Recognition of a colicin/pyocin immunity protein by a minibinder

The surface covered by the binder was a helical face of a colicin/pyocin immunity protein from Betaproteobacteria, where acidic and polar side chains surrounded a small hydrophobic patch. All structures and outcomes described here were computed rather than measured, so every effect on binding is a prediction.

Target sequence: MNYLTYEAYLDEVTTLLTELYDLDDDAAIKLVMDAQEAEYFSPHDDHEEMRTLERAKEDAVALYQAKQNRNQTQHKQQLRVKGKKRT

Starting minibinder, 69 residues: SPENYAELAKIVAELVGDDPELQRLGAEFLEENKDLDLDKHPMRQLAFIANGMRMRVEAVRAARAKANQ

Predicted complex (target, then binder):
């Protein structure tokens, strides 16, 4: 069974981010590298059977959603401070 | 390509410096990557591999800092 190498797996997630979400290369690389530094990919390093194309797509979706949720939460907190919803 | 593996070895040598424990860690890391085949985005894949080694080096240095407190 030919599972992706660790580096090919991270590279595939990067490529998928550019293809699915129209991120430029630098933005996609940063997102994957930040996740790497947060130990998101540590289980994938230890378990070669996790390094599949199907899982790479799931990771790309998860990383992009986490990025968007973080940005959305910060934006809402800024609006909440300025406009103060009903108290 | 053999050039990409040689580049990884240079990066590892710079990360580990003259520290014997880190040199041993670097040698083990290079052995794990002996059959390196970087054919799609070789510079991108090298960056991910190198960052992984940097994280391992930083973890050792952090553990030593705690042990010396």
């Amino acid at each position: 069974m030919n599972y992706l190498t660790y580096e090919a797996y991270l590279d595939e997630v990067t490529t998928l981010l550019t293809e699915l979400y129209d991120l430029d290369d630098d933005a996609a690389i940063k997102l994957v590298m930040d996740a790497q530094e947060a130990e998101y990919f540590s289980p994938h390093d230890d378990h070669e059977e996790m390094r599949t194309l199907e899982r790479a797509k799931e990771d790309a979706v998860a990383l992009y959603q986490a990025k968007q949720n973080r940005n959305q939460t910060q934006h809402k907190q800024q609006l909440r401070v300025k406009g103060k919803k009903r108290t | 390509s053999p050039e990409n593996y040689a580049e990884l070895a240079k990066i590892v040598a710079e990360l580990v410096g003259d520290d014997p424990e880190l040199q041993r860690l670097g040698a083990e890391f290079l052995e794990e990557n002996k059959d390196l085949d970087l054919d799609k985005h070789p510079m991108r894949q090298l960056a991910f591999i190198a960052n992984g080694m940097r994280m391992r080096v930083e973890a050792v240095r952090a553990a030593r800092a705690k042990a010396n407190q």

Target L10, I29, V32 and M33 formed the patch, bordered by target E7, D11, E12, T14, T15, D25, D26, Q36 and E37. The binder initially met this face mainly through its third helix. Below, residues belong to the binder unless assigned to the target. Each round was compared with the parent sequence, the best design up to that point, and its mutations were carried forward only where stated.

1. With R44→A/F48→L/M55→R, the target was predicted to be held far more weakly. In the parent sequence, R44 formed a salt bridge with target D11, F48 lay against target L10, V32 and M33, and M55 rested on target Q36 and E37. The variant could not be placed reliably on the target. Polar and nonpolar contacts had been disturbed together, so no single mutation could be blamed.

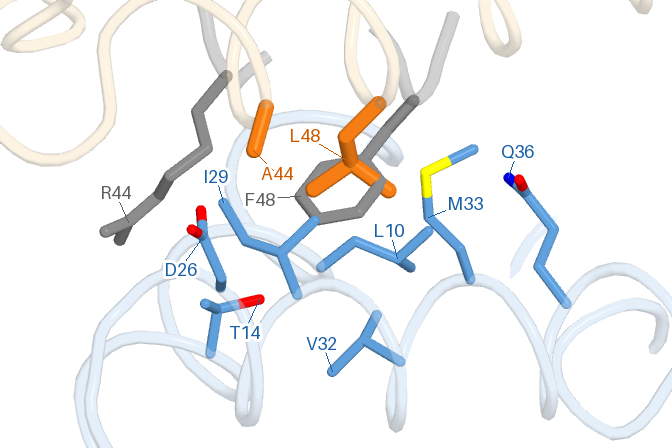
F48→L and R44→A near target L10, I29, V32 and M33, with old side chains gray, new ones orange and target residues blue. Throughout, dashed lines are the polar contacts of just the one model drawn; some don't hold up in repeat predictions, and the text doesn't count them.

2. Upon H41→R/R44→L/I49→A, the complex was predicted to form far less readily. H41 and R44 had both hydrogen-bonded to target D11, while I49 had leaned on target E7. Leucine has no side-chain hydrogen-bond donor and alanine offers little packing surface, but without a dependable model of the complex these remained only possible causes.

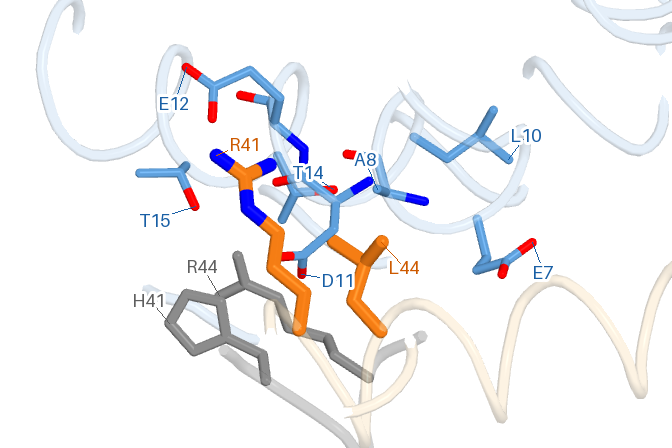
R44→L and H41→R, overlaid on the parent's pose, near target D11, E12 and T15.

3. Once Q45→R/A47→M/M55→F was made, the binder was expected to grip the target about as tightly as the parent sequence did. R45 replaced a hydrogen bond to target D11 with a salt bridge, and M47 reached target I29 and M33. However, F55 lacked methionine's contact with target Q36, and N51 lost its hydrogen bond to target E37. Gains and losses may have cancelled, and the parent was retained.

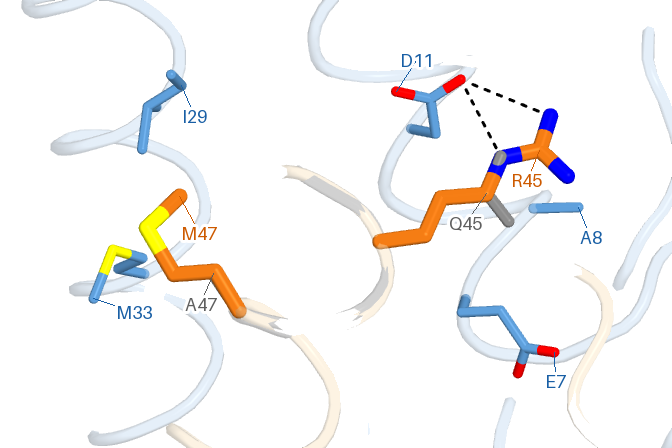
Q45→R and A47→M with target E7, D11, I29 and M33.

4. Within the binder, A47→V/N51→L/G52→S greatly decreased predicted affinity. The amide of N51 had hydrogen-bonded to target Q36 and E37, which the similarly sized leucine could not do. A47 and G52 had only grazed the target, although larger residues there might have crowded it. No credible bound arrangement emerged to distinguish these explanations.

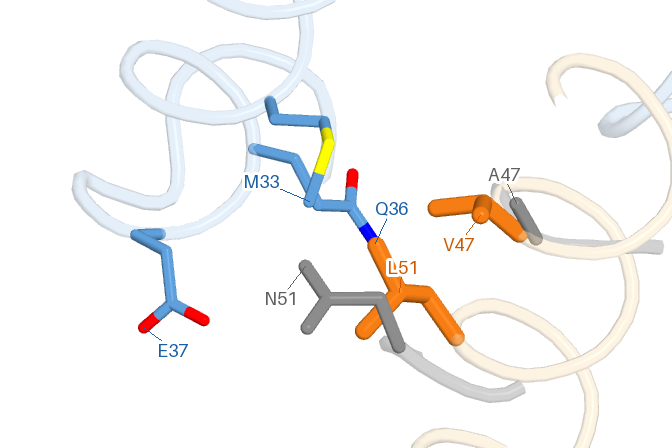
N51→L and A47→V beside target M33, Q36 and E37.

5. With H41→N/F48→L/R56→Q in place, the computed hold on the target was much weaker. The mutations altered a hydrogen-bonding partner of target D11, removed the aromatic ring from the hydrophobic patch and neutralized the charge paired with target D45. The new contacts were uncertain, but the recurrence of F48→L from round 1 suggested that leucine filled the patch poorly.

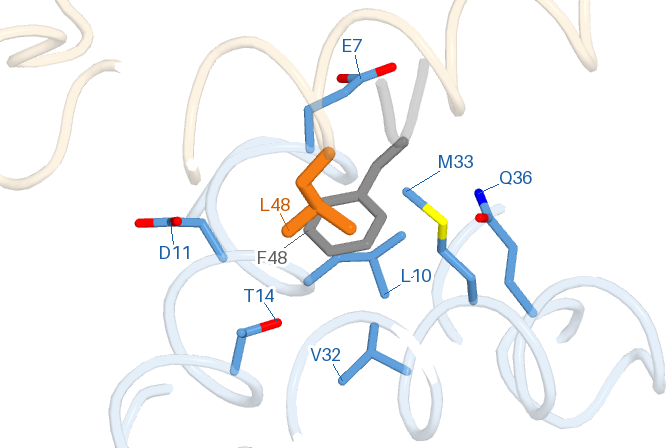
F48→L among target L10, T14, V32 and M33.

6. Upon I49→W/M55→V/R56→M, the modelled complex formed less readily. Despite its size, W49 found no partner beyond target E7. The shorter V55 kept target E37 but lost target Q36, M56 gave up the salt bridge to target D45, and Q45 no longer hydrogen-bonded to target D11. Added bulk apparently did not repay these scattered losses.

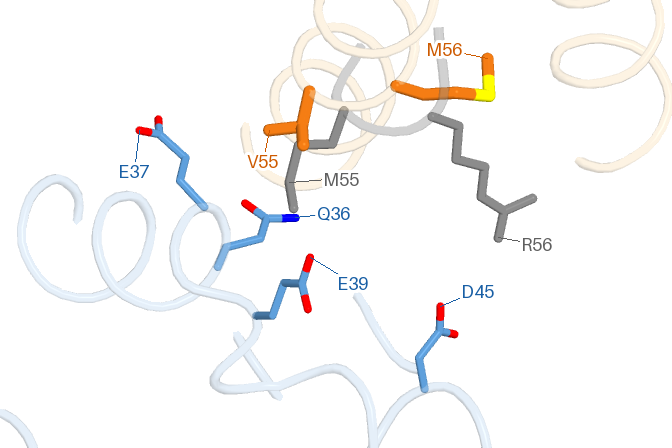
M55→V and R56→M near target Q36, E37 and D45.

7. After A47→I/N51→L/R54→M, the binder was predicted to grip far more loosely than the parent sequence, and its position on the target was unresolved. A47 had scarcely reached target M33, and R54 had lacked a steady partner. As in round 4, suspicion therefore fell on the loss of N51 and its hydrogen bonds to target Q36 and E37, although that mutation was not tested alone.

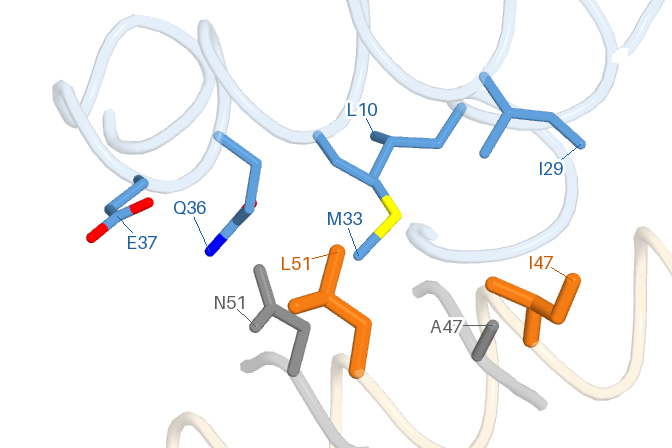
N51→L and A47→I with target I29, M33, Q36 and E37.

8. Within the binder, E7→R/I49→K increased predicted affinity. K49 preserved the packing against target E7 and added a salt bridge to it, as suits a side chain with a hydrocarbon stem and a charged tip. R44 also gained a salt bridge to target D25. R7, on the first helix, made no lasting contact, though its reversed charge may have complemented the acidic surface. Both mutations entered the parent sequence.

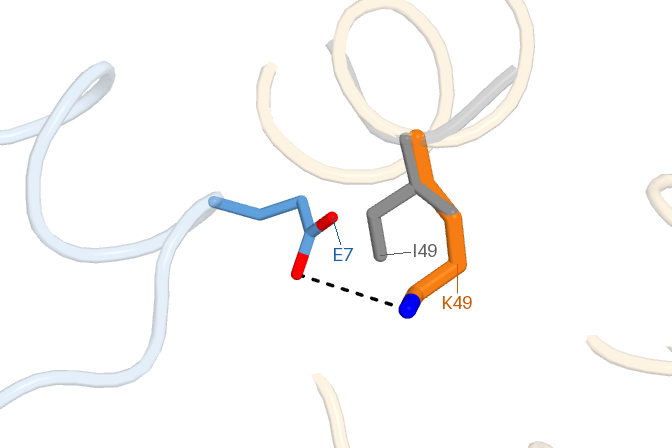
I49→K beside target E7.

9. With R44→Q/F48→M/R54→M, the target was expected to be held far more weakly. In the new parent, R44 bridged target D11 and D25, R54 paired with target E37, and F48 occupied the hydrophobic patch. The variant had no well-defined binding mode. Removing positive charges and exchanging a rigid ring for a flexible chain could each have contributed.

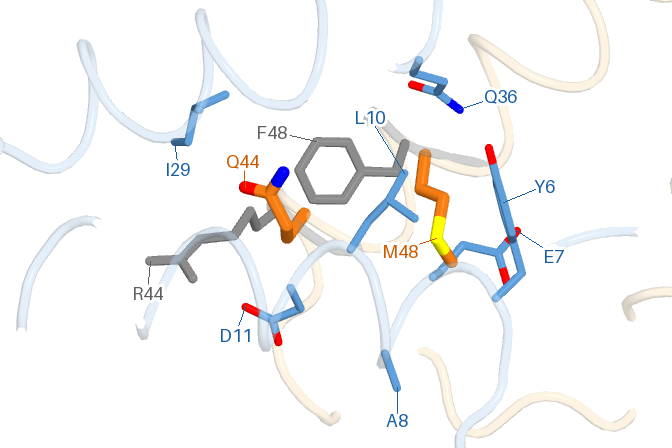
R44→Q and F48→M, overlaid on the parent's pose, near target L10, D11 and I29.

10. Upon D39→N/R44→M/A47→S/K49→N, the complex was computed to form much less readily, with no trustworthy geometry. D39, in a loop, and A47 had been marginal to the interface, whereas R44 and K49 had between them engaged target D11, D25 and E7. Losing those salt bridges together was a plausible cause.

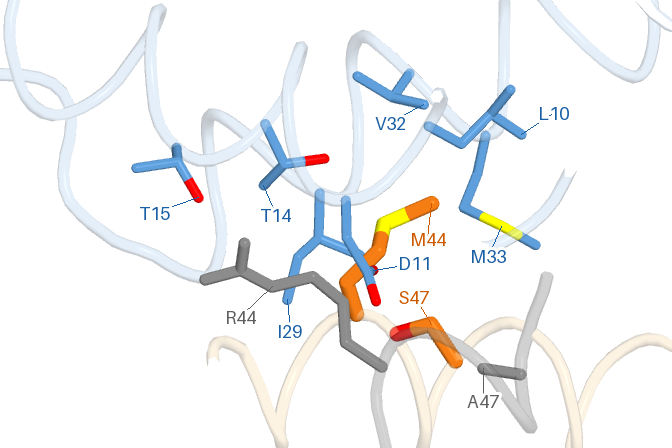
R44→M and A47→S near target D11, T14, I29 and M33.

11. Once F48→M/K49→N was made, the predicted grip was far looser than that of the parent sequence. Methionine remained hydrophobic but lacked the flat face that F48 had presented to target L10, V32 and M33. Asparagine had neither the reach nor the charge that K49 had offered target E7. The bound structure was too uncertain to separate these effects.

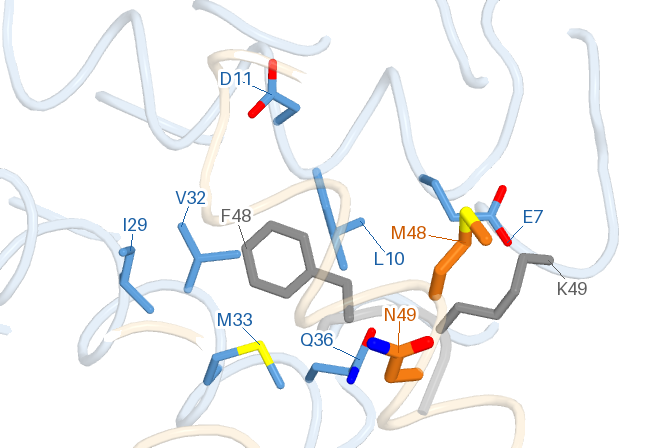
F48→M and K49→N with target E7, L10, V32 and M33.

12. The F48→Y/K49→R change sharply decreased the binder's computed affinity and left it without a reliable placement. Both mutations were conservative, preserving an aromatic ring for the patch and a positive charge for target E7. The tyrosine hydroxyl may have been costly to bury near target L10 and V32, although a poor fit of arginine could not be excluded.

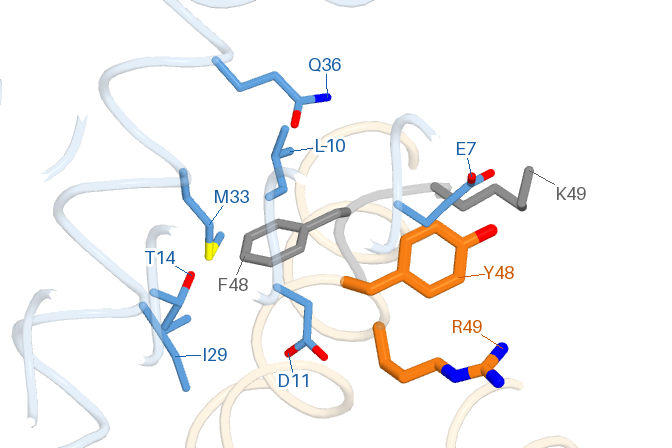
F48→Y and K49→R near target E7, L10, T14 and M33.

13. With K40→R/F48→L/K49→T, the target was predicted to be held much more weakly. K40 had only brushed target D11 and E12, and arginine kept its charge. The likelier causes were removal of the ring from the patch and of the salt bridge to target E7, though the variant's own contacts could not be established.

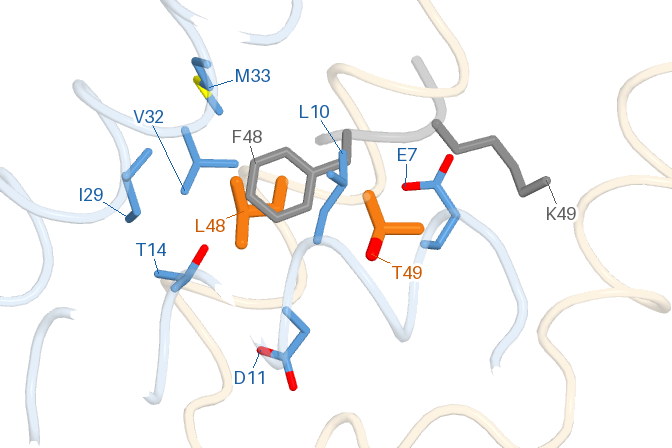
F48→L and K49→T with target E7, L10, I29 and V32.

14. Upon D39→E/F48→R/K49→M/G52→L, the modelled complex formed far less readily. Arginine brought a charge to the position facing target L10 and V32, methionine could not pair ionically with target E7, and leucine added bulk where glycine had lain close to target Q36. Any of these might have explained the lack of a convincing bound structure.

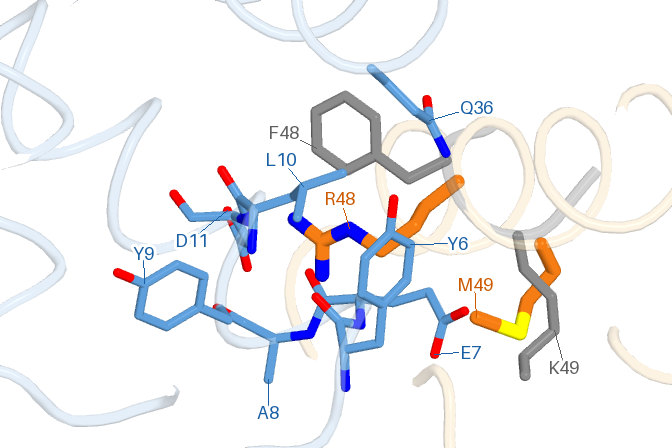
F48→R and K49→M, overlaid on the parent's pose, near target E7, L10 and D11.

15. After K40→H/R44→V/F48→L, the binder was expected to grip far more loosely than the parent sequence. Valine could not reproduce the salt bridges from R44 to target D11 and D25, and histidine probably removed further charge. Like every earlier variant carrying L48, this one could not be positioned with confidence, whatever the accompanying mutations.

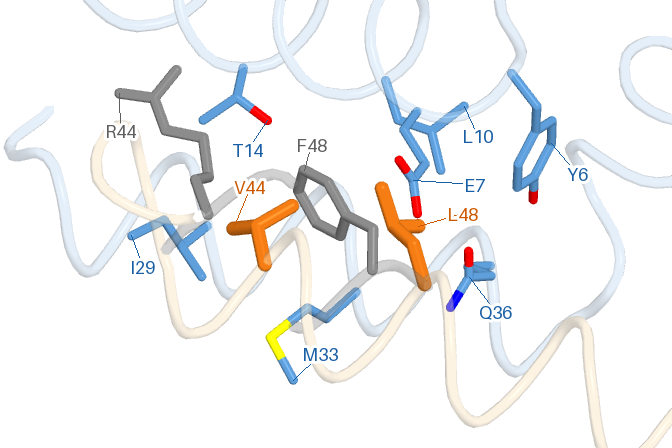
R44→V and F48→L near target L10, T14, I29 and M33.

16. Within the binder, Q45→M/F48→Y/R54→L greatly decreased predicted affinity. Here the new contacts could be examined. Y48 stayed against target L10 and M33 and hydrogen-bonded to target T14, but lost touch with target V32. M45 no longer engaged target D11, and L54 forfeited the salt bridge to target E37. The tyrosine's new hydrogen bond seemed insufficient to offset these losses.

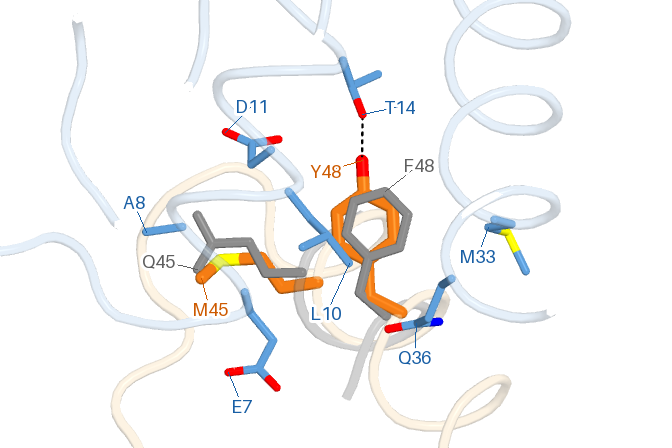
F48→Y and Q45→M with target L10, D11, T14 and M33.

17. With R44→H/V60→E/R64→E, the target was predicted to be held more tightly. H44 kept a hydrogen bond to target D11 and contact with target I29, but lacked arginine's salt bridges. K40 now paired with target D25 and F48 met target D11, while K49 lost its salt bridge to target E7. Positions 60 and 64 had no steady target contact before or after. The contacts did not clearly explain the gain, but R44 proved replaceable in this setting. All three mutations were carried forward.

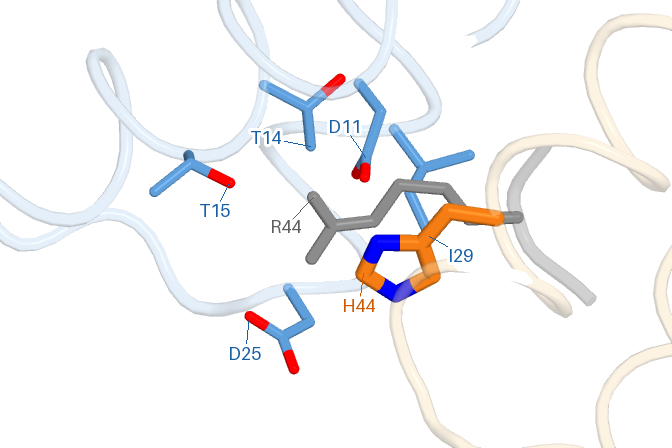
R44→H among target D11, T14, T15, D25 and I29.

18. Upon L15→I/H44→A/Q45→N, the complex was computed to form far less readily. I15, like leucine, only skimmed target M33. A44 still touched target I29 and N45 still touched target E7, but neither hydrogen-bonded to target D11. Withdrawing these partners from the carboxylate without replacement probably outweighed a new contact between F48 and target I29.

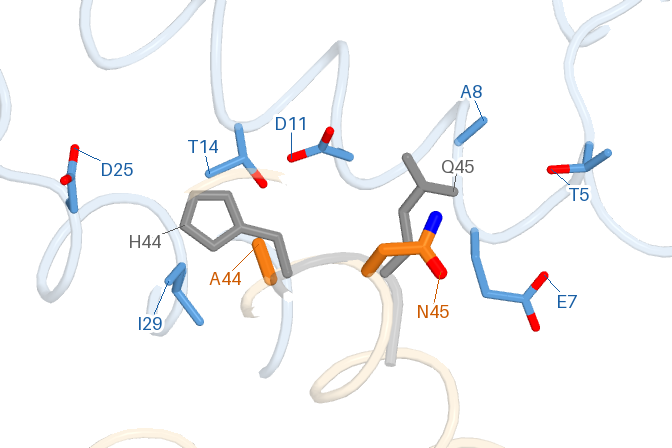
Q45→N and H44→A near target E7, A8, D11 and I29.

19. Once I11→W/H41→R/H44→I/A47→I was made, the binder was predicted to grip more tightly than the parent sequence. Where I11 had met only target M33, W11 spread across target D26, I29, K30 and M33 and hydrogen-bonded to that aspartate. R41 formed salt bridges with target D11 and E12, perhaps freeing position 44 to trade its hydrogen bond for packing against target D11 and I29. I47 also reached target I29, F48 exchanged contact with target D11 for target T14 and I29, and R7 paired with target D25. Broader burial of the patch, with the nearby acids still partnered, plausibly explained the gain. The four mutations were kept together, and none could be credited alone.

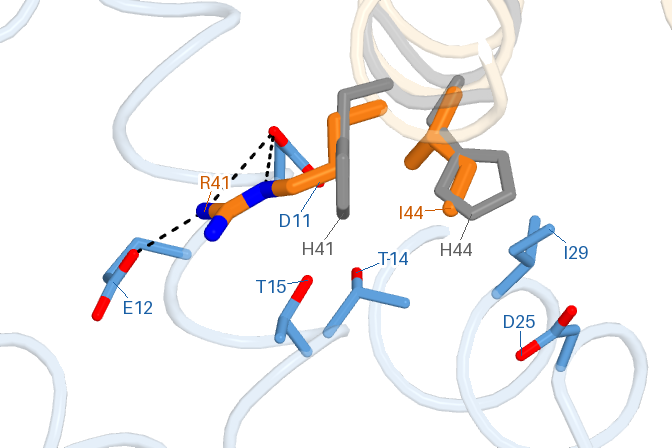
H44→I and H41→R with target D11, E12, T15 and I29.

The best design was that of round 19, which also built on rounds 8 and 17 and was predicted to bind far better than the starting minibinder. Its net mutations were E7→R/I11→W/H41→R/R44→I/A47→I/I49→K/V60→E/R64→E.

Final sequence: SPENYARLAKWVAELVGDDPELQRLGAEFLEENKDLDLDKRPMIQLIFKANGMRMRVEAERAAEAKANQ

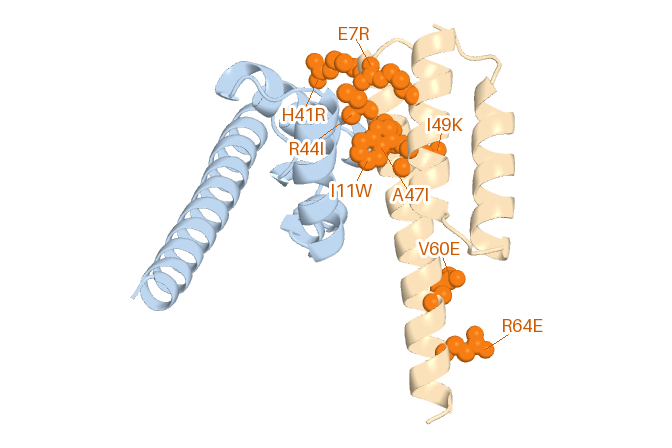
The final complex, with the target pale blue, the binder pale orange and side chains that differ from the start shown as orange spheres.

Against this target, the predictions favored a hydrophobic center surrounded by positive charges and hydrogen-bond donors. Phenylalanine at position 48 supplied that center, covering target L10, I29, V32 and M33. Every variant with leucine, methionine, tyrosine or arginine there fared far worse, although each carried other mutations. The best design extended this packing with a large aromatic at position 11 and branched aliphatic residues at 44 and 47, all converging on target I29.

Around the patch, the predictions favored keeping target D11 well partnered, finally by R41 and Q45. Position 44 accommodated arginine, histidine or isoleucine in suitable company. Basic side chains at 7 and 40 met target D25, another at 54 met target E37, and lysine at 49 lay along target E7, though its salt bridge did not persist. An amide at 51 and methionine at 55 suited target Q36 and E37. The changes to avoid, on this computed evidence, were replacing F48, exchanging N51 for leucine, and stripping donors from target D11 without supplying another partner.